A lysine in a loop, just ahead of a strand rich in nonpolar residues, marks this site on a bacterial cupin type-2 domain-containing protein. The binder is an antibody Fv with a heavy chain (HC) and a light chain (LC), numbered sequentially along each chain. All structures and binding outcomes here are predictions, with no affinity measurements behind them.

Target: MPTESTDDYDHLYVTEERRTLAEAPGLRVRILGLSQSQNVPWHTHSEITDTFFCMEGPMEIHMLEPKEAVLLQPGGSYSVEPQRPHFVQGETGGACRFMVVQGVGTYDYLPLKP

Starting design: VH: QVQLQESGPGLVKPSETLSLTCTVSGGSSISRGVSAGWIRQPPGKGLEWIGSIKSDGTTNYNPSLKSRVTISVDTSKNQFSLKMNSMTAADTAVYYCARGSVIITIGRGPIRNYFFDYWGQGTLVTVSS VL: QSALTQPPSVSGAPGQRVAISCTGSSANIGAGRAVHWYQQLPRTAPKLLIYGNRIRESGVPDRFSGSQSGTSASLVITGLQPEDEADYFCQSLDSNGRVMVFGTGTKVTVL

The two are predicted to dock like this:
């Protein structure tokens, strides 16, 4: 049986670059590039942790429950636990490029409505 | 959304203790790690931080006020409280409660930077002789 | 006492650019403590404008921008409008990260 595709969610937001470096059941490693004004909209994941590694930035990770913000410099990393709402963009809505390690667990992307 | 409301007396006699309560409503719960601070502003003057408290009860106070200030939290009521002893006319001010928030800058190592993302309307406290 | 120093007042005509400095020291801003900015309209509570030196709070127009260099930070308002007439305060932490310090405040007057 073919494994479940994790690409069903890619249409929900626009990126300048989206490359899958590695993928296995329960784990996915991608590089995302965001140009000016692009972002990863507010969302949660039911099972996986998002681990961000800033390659070019700085980049902002905004979270709720509780409200917190992280500013990652190039070379910095930060993990967002499952079910925690988060939003990602370059500093002040500028460009950024990061690697994200998504796992371990079944990937989903659950948008929040503001 | 988030609402903060100060409550307490508007008039305090010299040498008595000020007691204020701040109730947090509208989405955020103190039990989820939200912190708060108390800030005052004498009429026509600037802002002075009094102190802050996290949901776990950890406090930090303005060193110039520390000897007479106690800030506490009641997570079951979603409330923060301020007590300030030995009030004088110089303590006449608008007293604000504000919700604390943090931005963590990560490069060489994490630096936590605290600020106040939402403020109550403030309550004027007059110390009248 | 590690106050953050701001000019007492600045002014500009509508449409102009004004800048407000927030001067600290090597022990706070110069040690990597971020600067946050609040707007206080007459007879109202302060409102967060900018946090983390440069990040605008939701709903704040992009004509407000912040920056930091060395031991100082700056708030810039471009396209100055009459509703921008207010007091502006910067805020940061001391070097140990435990004491909140507000700037001395700046009144912006729109001519």

At the start, CDR-H3 runs along the target strand from Ala69 to Leu71, while HC Asp117 and LC Glu57 form salt bridges with target Lys67. Each round alters the best design so far and is compared with it.

## Round 1: LC Tyr51Val

If LC Tyr51Val is made, the binder is predicted to bind the target worse. This framework tyrosine hydrogen-bonds to target His62, whereas valine is short, lacks a hydroxyl and makes no lasting contact. HC Ile104 also loses its packing against target Val70. Tyrosine stays.

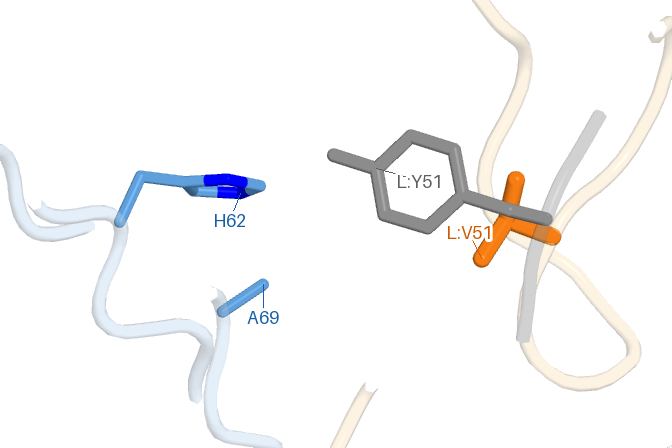
LC Tyr51Val near target His62 and Ala69, with the old side chain gray, the new one orange and target residues blue. The close-ups each come from a single predicted structure, whose polar contacts are dashed; the text counts only contacts that most of the models share.

## Round 2: HC Asp117Lys

Given HC Asp117Lys, the model expects greatly diminished binding. The CDR-H3 salt bridge to target Lys67 gives way to neighboring positive charges, which probably repel. HC Val102 also loses its contact with target Glu68 and its backbone bond to Ala69. Aspartate stays.

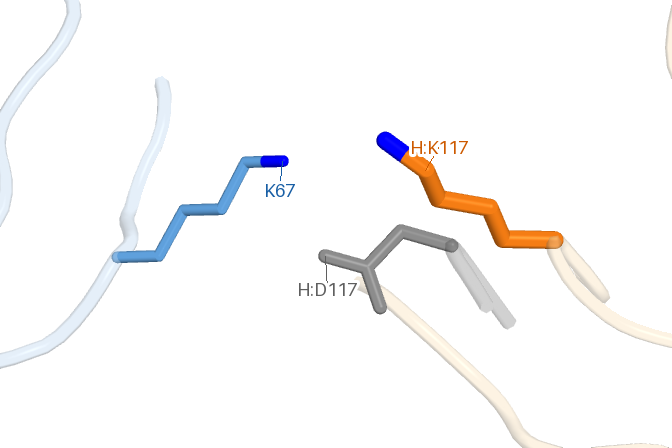
HC Asp117Lys beside target Lys67.

## Round 3: HC Ile103Val

With HC Ile103Val, the predicted association seems to hold. Both side chains rest against target Ala69, so isoleucine's extra carbon appears to add little. The swap is not adopted.

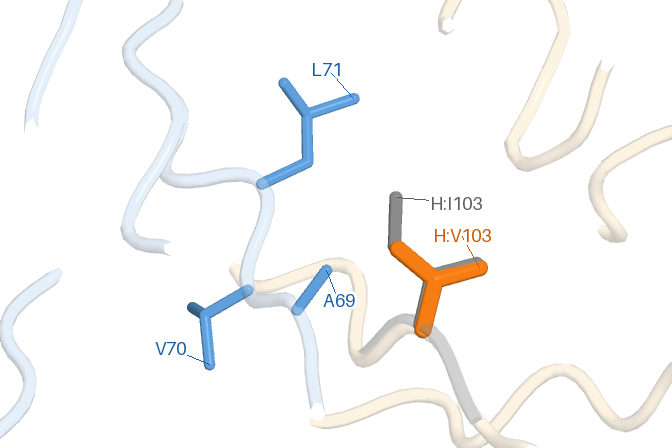
HC Ile103Val with target Ala69, Val70 and Leu71.

## Round 4: HC Arg32Asn and Ile103Met

If HC Arg32Asn and Ile103Met are made together, the binder is expected to bind about equally well. In CDR-H1, arginine grazes target Glu65 and Pro66, and asparagine only Pro66. Methionine preserves the contact with target Ala69, although HC Val102 loses its hold on Glu68 and Ala69, and HC Ile104 on Val70. The separate effects are unknown, and neither swap is kept.

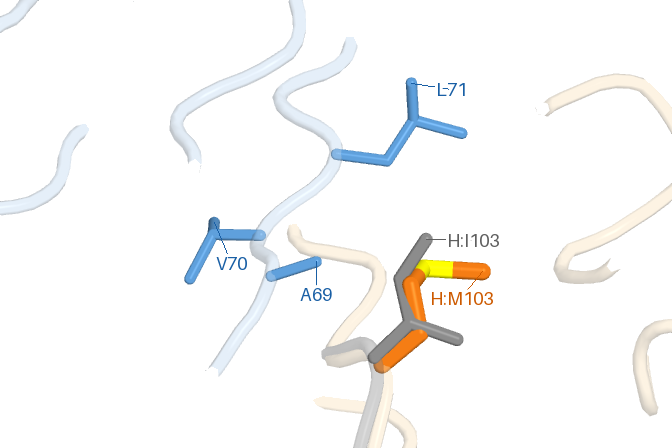
HC Ile103Met with target Ala69, Val70 and Leu71.

## Round 5: HC Ile104Leu

Given HC Ile104Leu, the model expects diminished binding. Leucine retains the backbone hydrogen bonds to target Ala69 and Leu71 and the packing against Val70, so local contacts do not explain the decline. Elsewhere, LC Tyr51 loses its bond to target His62. Isoleucine stays.

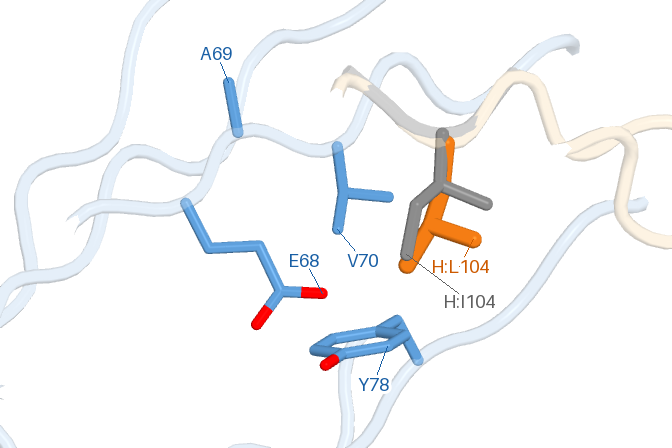
HC Ile104Leu with target Glu68, Ala69, Val70 and Tyr78.

## Round 6: HC Gly33Phe

With HC Gly33Phe, the predicted association seems to improve. Glycine has no lasting target contact, and phenylalanine only brushes target Pro66. However, HC Val34 now settles against target Pro66 and Glu68, and HC Ser101 hydrogen-bonds to the backbone of Lys67. Replacing a flexible glycine may steady CDR-H1 and position its neighbors. This becomes the best design so far.

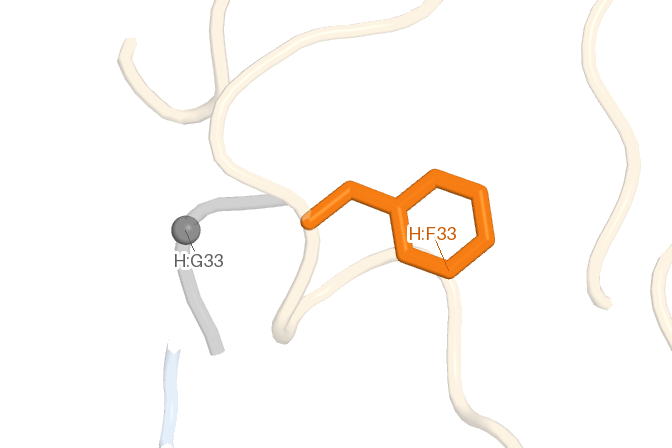
HC Gly33Phe, with the old binder laid onto the new pose.

## Round 7: HC Arg32Asn and Phe115Tyr

If HC Arg32Asn and Phe115Tyr are made together, the binder is predicted to bind better. Arg32 now lies against target Glu65, and asparagine touches Pro66 as well. Neither aromatic residue at HC 115 makes lasting target contact, while HC Thr105 gains packing against target Leu71. Neither swap can be credited alone, and both are carried forward.

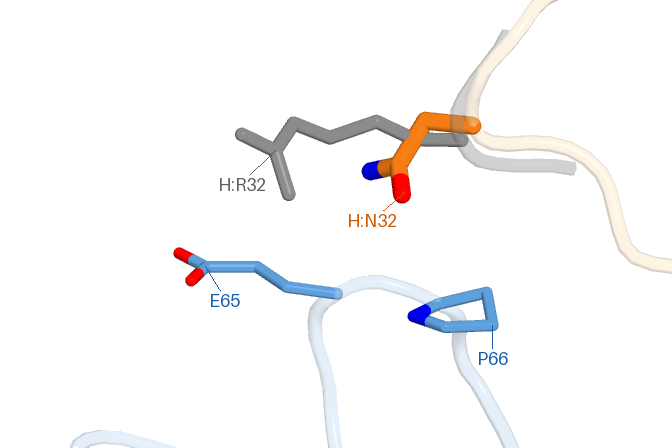
HC Arg32Asn beside target Glu65 and Pro66.

## Round 8: LC Ile55Lys

Given LC Ile55Lys, the model expects sharply diminished binding. Lysine keeps this CDR-L2 position's packing against target Glu60 and even adds a salt bridge to it, while HC Val34 loses contact with target Glu68. Stripping water from the charged groups may cost more than their pairing repays. Isoleucine stays.

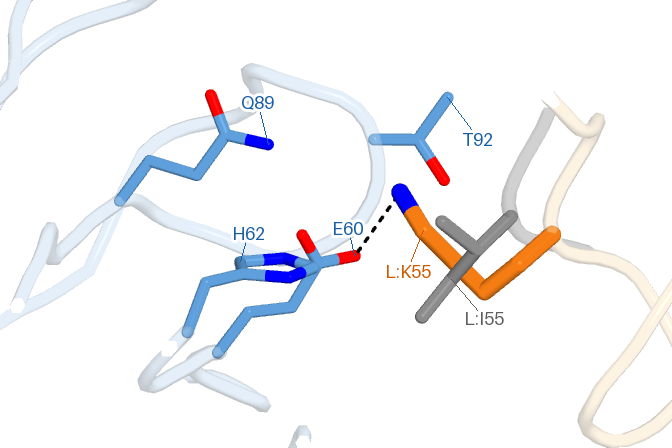
LC Ile55Lys with target Glu60, His62, Gln89 and Thr92.

## Round 9: HC Arg112Asp

With HC Arg112Asp, the predicted association seems to hold. Arginine only skims target Glu68, aspartate has no lasting contact, and HC Thr105 leaves target Leu71. This CDR-H3 position is probably too peripheral for its charge to matter much. Arginine stays.

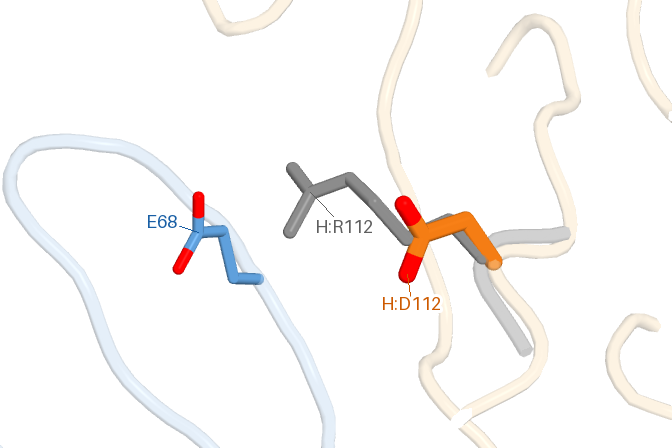
HC Arg112Asp near target Glu68.

## Round 10: HC Val34Trp

If HC Val34Trp is made, the binder is expected to bind worse. Tryptophan meets target Pro66 and Glu68 just as valine does, and HC Thr105 loses contact with target Leu71. The large ring gains no new partner and may crowd the adjoining loops. Valine stays.

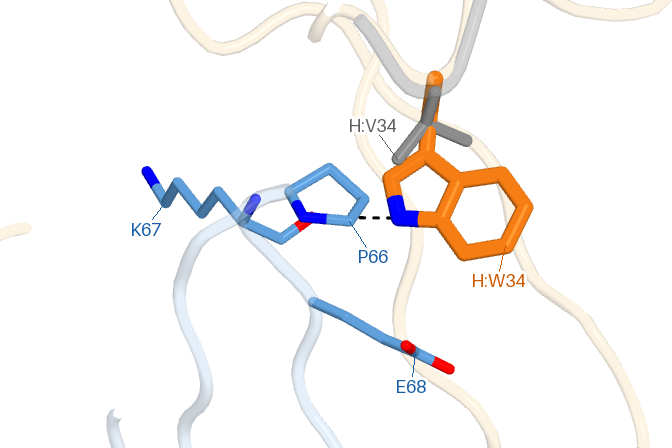
HC Val34Trp with target Pro66, Lys67 and Glu68.

## Round 11: HC Ile104Asp

Given HC Ile104Asp, the model expects diminished binding. The backbone bonds to target Ala69 and Leu71 survive, but packing against Val70 disappears, as does the contact of HC Thr105 with Leu71. A carboxylate is plausibly ill suited to this nonpolar surface. The swap is dropped.

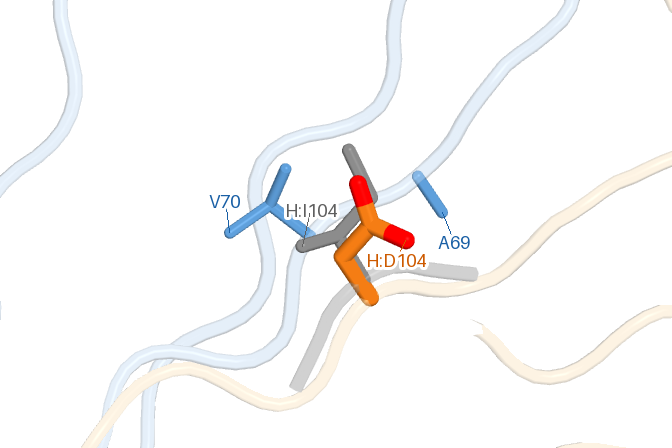
HC Ile104Asp beside target Ala69 and Val70.

## Round 12: HC Pro110Glu

With HC Pro110Glu, the predicted association seems to improve. Neither residue makes lasting target contact. Elsewhere, LC Arg54 gains packing against target Glu91 and Thr92, while HC Thr105 loses Leu71. Removing proline may let CDR-H3 relax, but the contacts give no direct explanation. This becomes the best design so far.

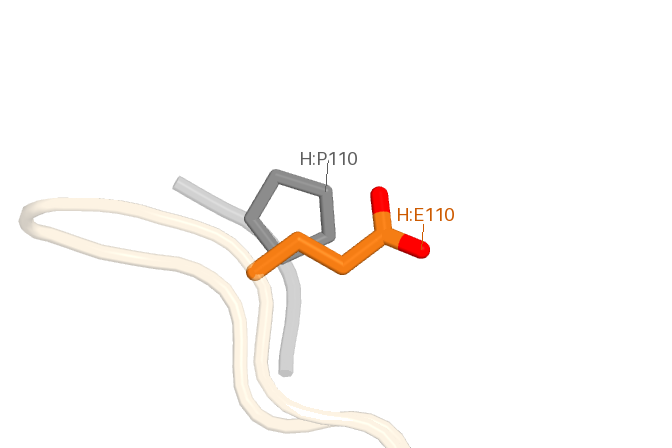
Close-up of HC Pro110Glu.

## Round 13: HC Arg99Gln

If HC Arg99Gln is made, the binder is predicted to bind about equally well. Glutamine removes a positive charge near target Lys67 but forms no lasting contact, and HC Val34 loses target Glu68. Any repulsion from the arginine is apparently mild, or its relief is offset. Arginine stays.

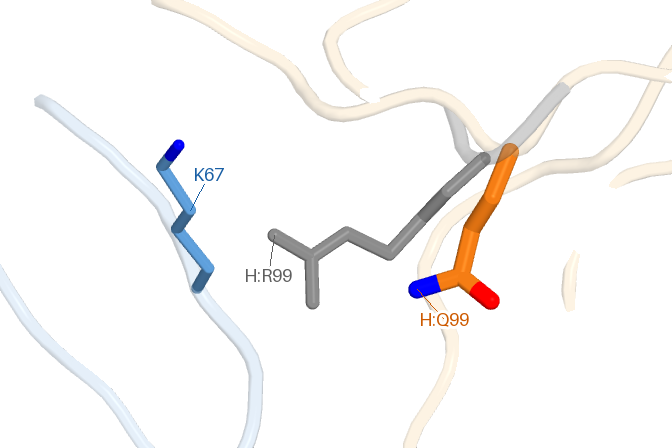
HC Arg99Gln near target Lys67.

## Round 14: HC Ile104Ser

Given HC Ile104Ser, the model expects essentially unaltered binding. Serine keeps the backbone bonds to target Ala69 and Leu71 but gives up Val70, and HC Val34 loses target Glu68. Packing against Val70 thus looks dispensable, suggesting that aspartate suffers from its charge and leucine perhaps from its shape. Isoleucine stays.

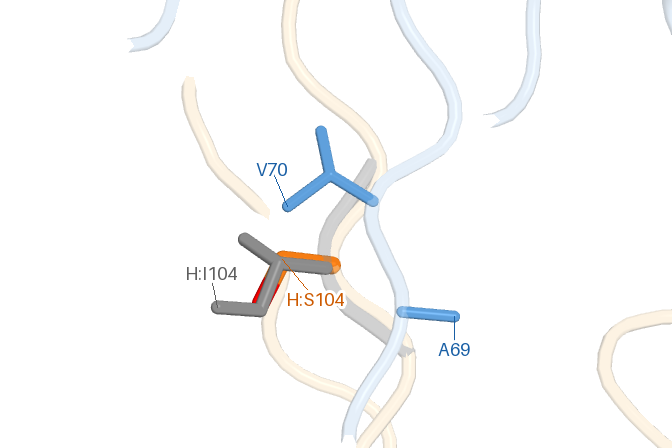
HC Ile104Ser beside target Ala69 and Val70.

## Round 15: HC Ile106Val

With HC Ile106Val, the predicted association seems to hold. Isoleucine nestles among target Val70, Leu72 and Tyr78, and its backbone bonds to Leu71 and Gln73. Valine loses only Tyr78, which appears to matter little. The swap is not adopted.

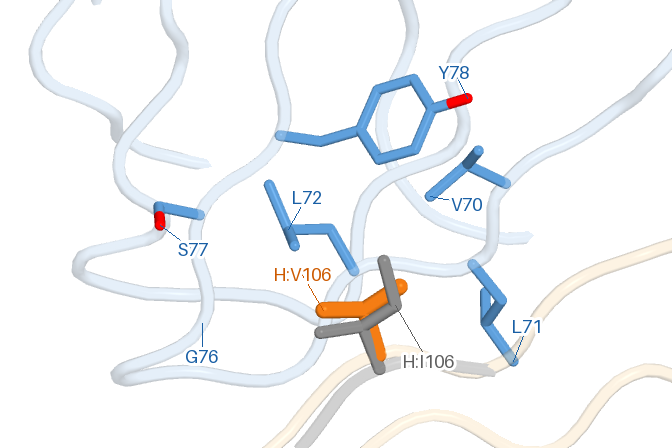
HC Ile106Val with target Val70, Leu71, Leu72 and Tyr78.

## Round 16: HC Ile106Phe

If HC Ile106Phe is made, the binder is expected to bind about equally well. Phenylalanine keeps target Val70 and Leu72 but loses Tyr78 and the backbone bonds, and LC Arg54 leaves target Thr92. In possible compensation, HC Ile104 reaches Tyr78 and HC Arg112 forms a salt bridge with target Glu68. Isoleucine stays.

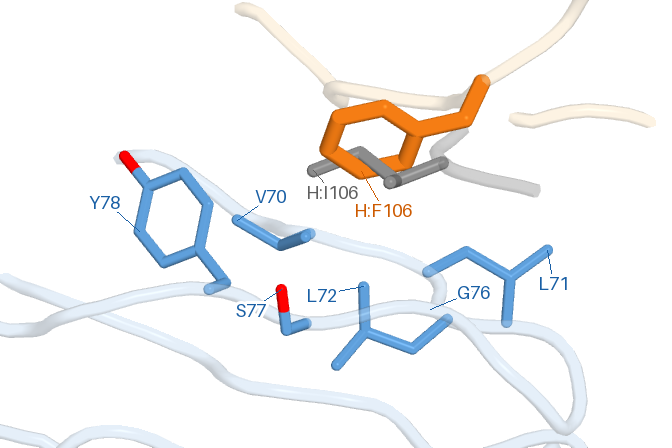
HC Ile106Phe with target Val70, Leu71, Leu72 and Tyr78.

## Round 17: HC Asn32Ser and Asp117Ser

Given HC Asn32Ser and Asp117Ser, the model expects diminished binding. Either residue at HC 32 only grazes target Pro66 and Lys67, while Ser117 replaces the salt bridge to Lys67 with a glancing contact. HC Ser101 loses its bond to that lysine's backbone, and LC Arg54 leaves target Thr92. The missing salt bridge is a likely cause, consistent with round 2, though the swaps are not separated. Neither is kept.

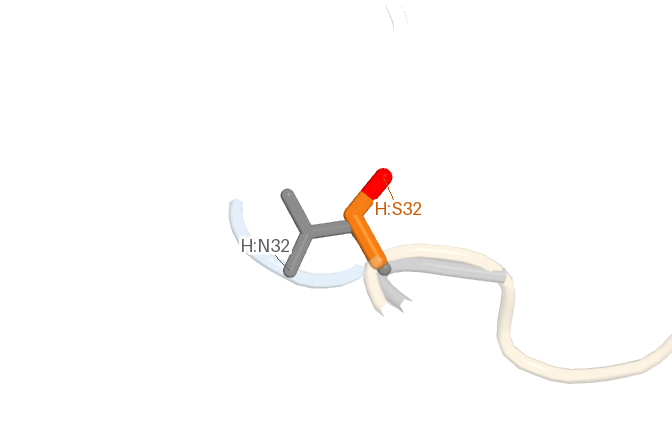
Close-up of HC Asn32Ser.

## What the target wants

The best design overall comes from round 12. It carries HC Arg32Asn, Gly33Phe, Pro110Glu and Phe115Tyr, and is predicted to bind far better than the start, with a confidently modelled interface.

Final design: VH: QVQLQESGPGLVKPSETLSLTCTVSGGSSISNFVSAGWIRQPPGKGLEWIGSIKSDGTTNYNPSLKSRVTISVDTSKNQFSLKMNSMTAADTAVYYCARGSVIITIGRGEIRNYYFDYWGQGTLVTVSS VL: QSALTQPPSVSGAPGQRVAISCTGSSANIGAGRAVHWYQQLPRTAPKLLIYGNRIRESGVPDRFSGSQSGTSASLVITGLQPEDEADYFCQSLDSNGRVMVFGTGTKVTVL

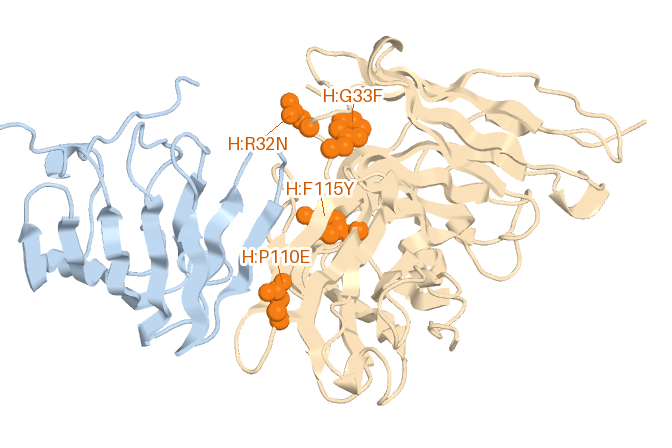
The final complex, with the target pale blue, the binder pale orange and side chains that differ from the start as orange spheres.

The predictions favor a CDR-H3 whose backbone pairs with target Ala69, Leu71 and Gln73 through HC 102, 104 and 106. Nonpolar side chains of varied size suit HC 103 and 106, while HC 104 accepts isoleucine or serine. Around target Lys67, the favored arrangement has acidic partners at HC 117 and LC 57 and a backbone bond from HC Ser101, with compact HC Val34 against Pro66 and Glu68.

On the light chain, the preferred design places Arg54 against target Glu91 and Thr92 and nonpolar Ile55 against Glu60. Tyrosine is favored over valine at LC 51, although its bond to target His62 is not a steady feature of the final interface.

The predictions argue against lysine at HC 117 or LC 55, leucine or aspartate at HC 104, and tryptophan's bulk at HC 34. They favor leaving the central contacts intact and adjusting the surrounding loop positions, where all the modelled gains arise.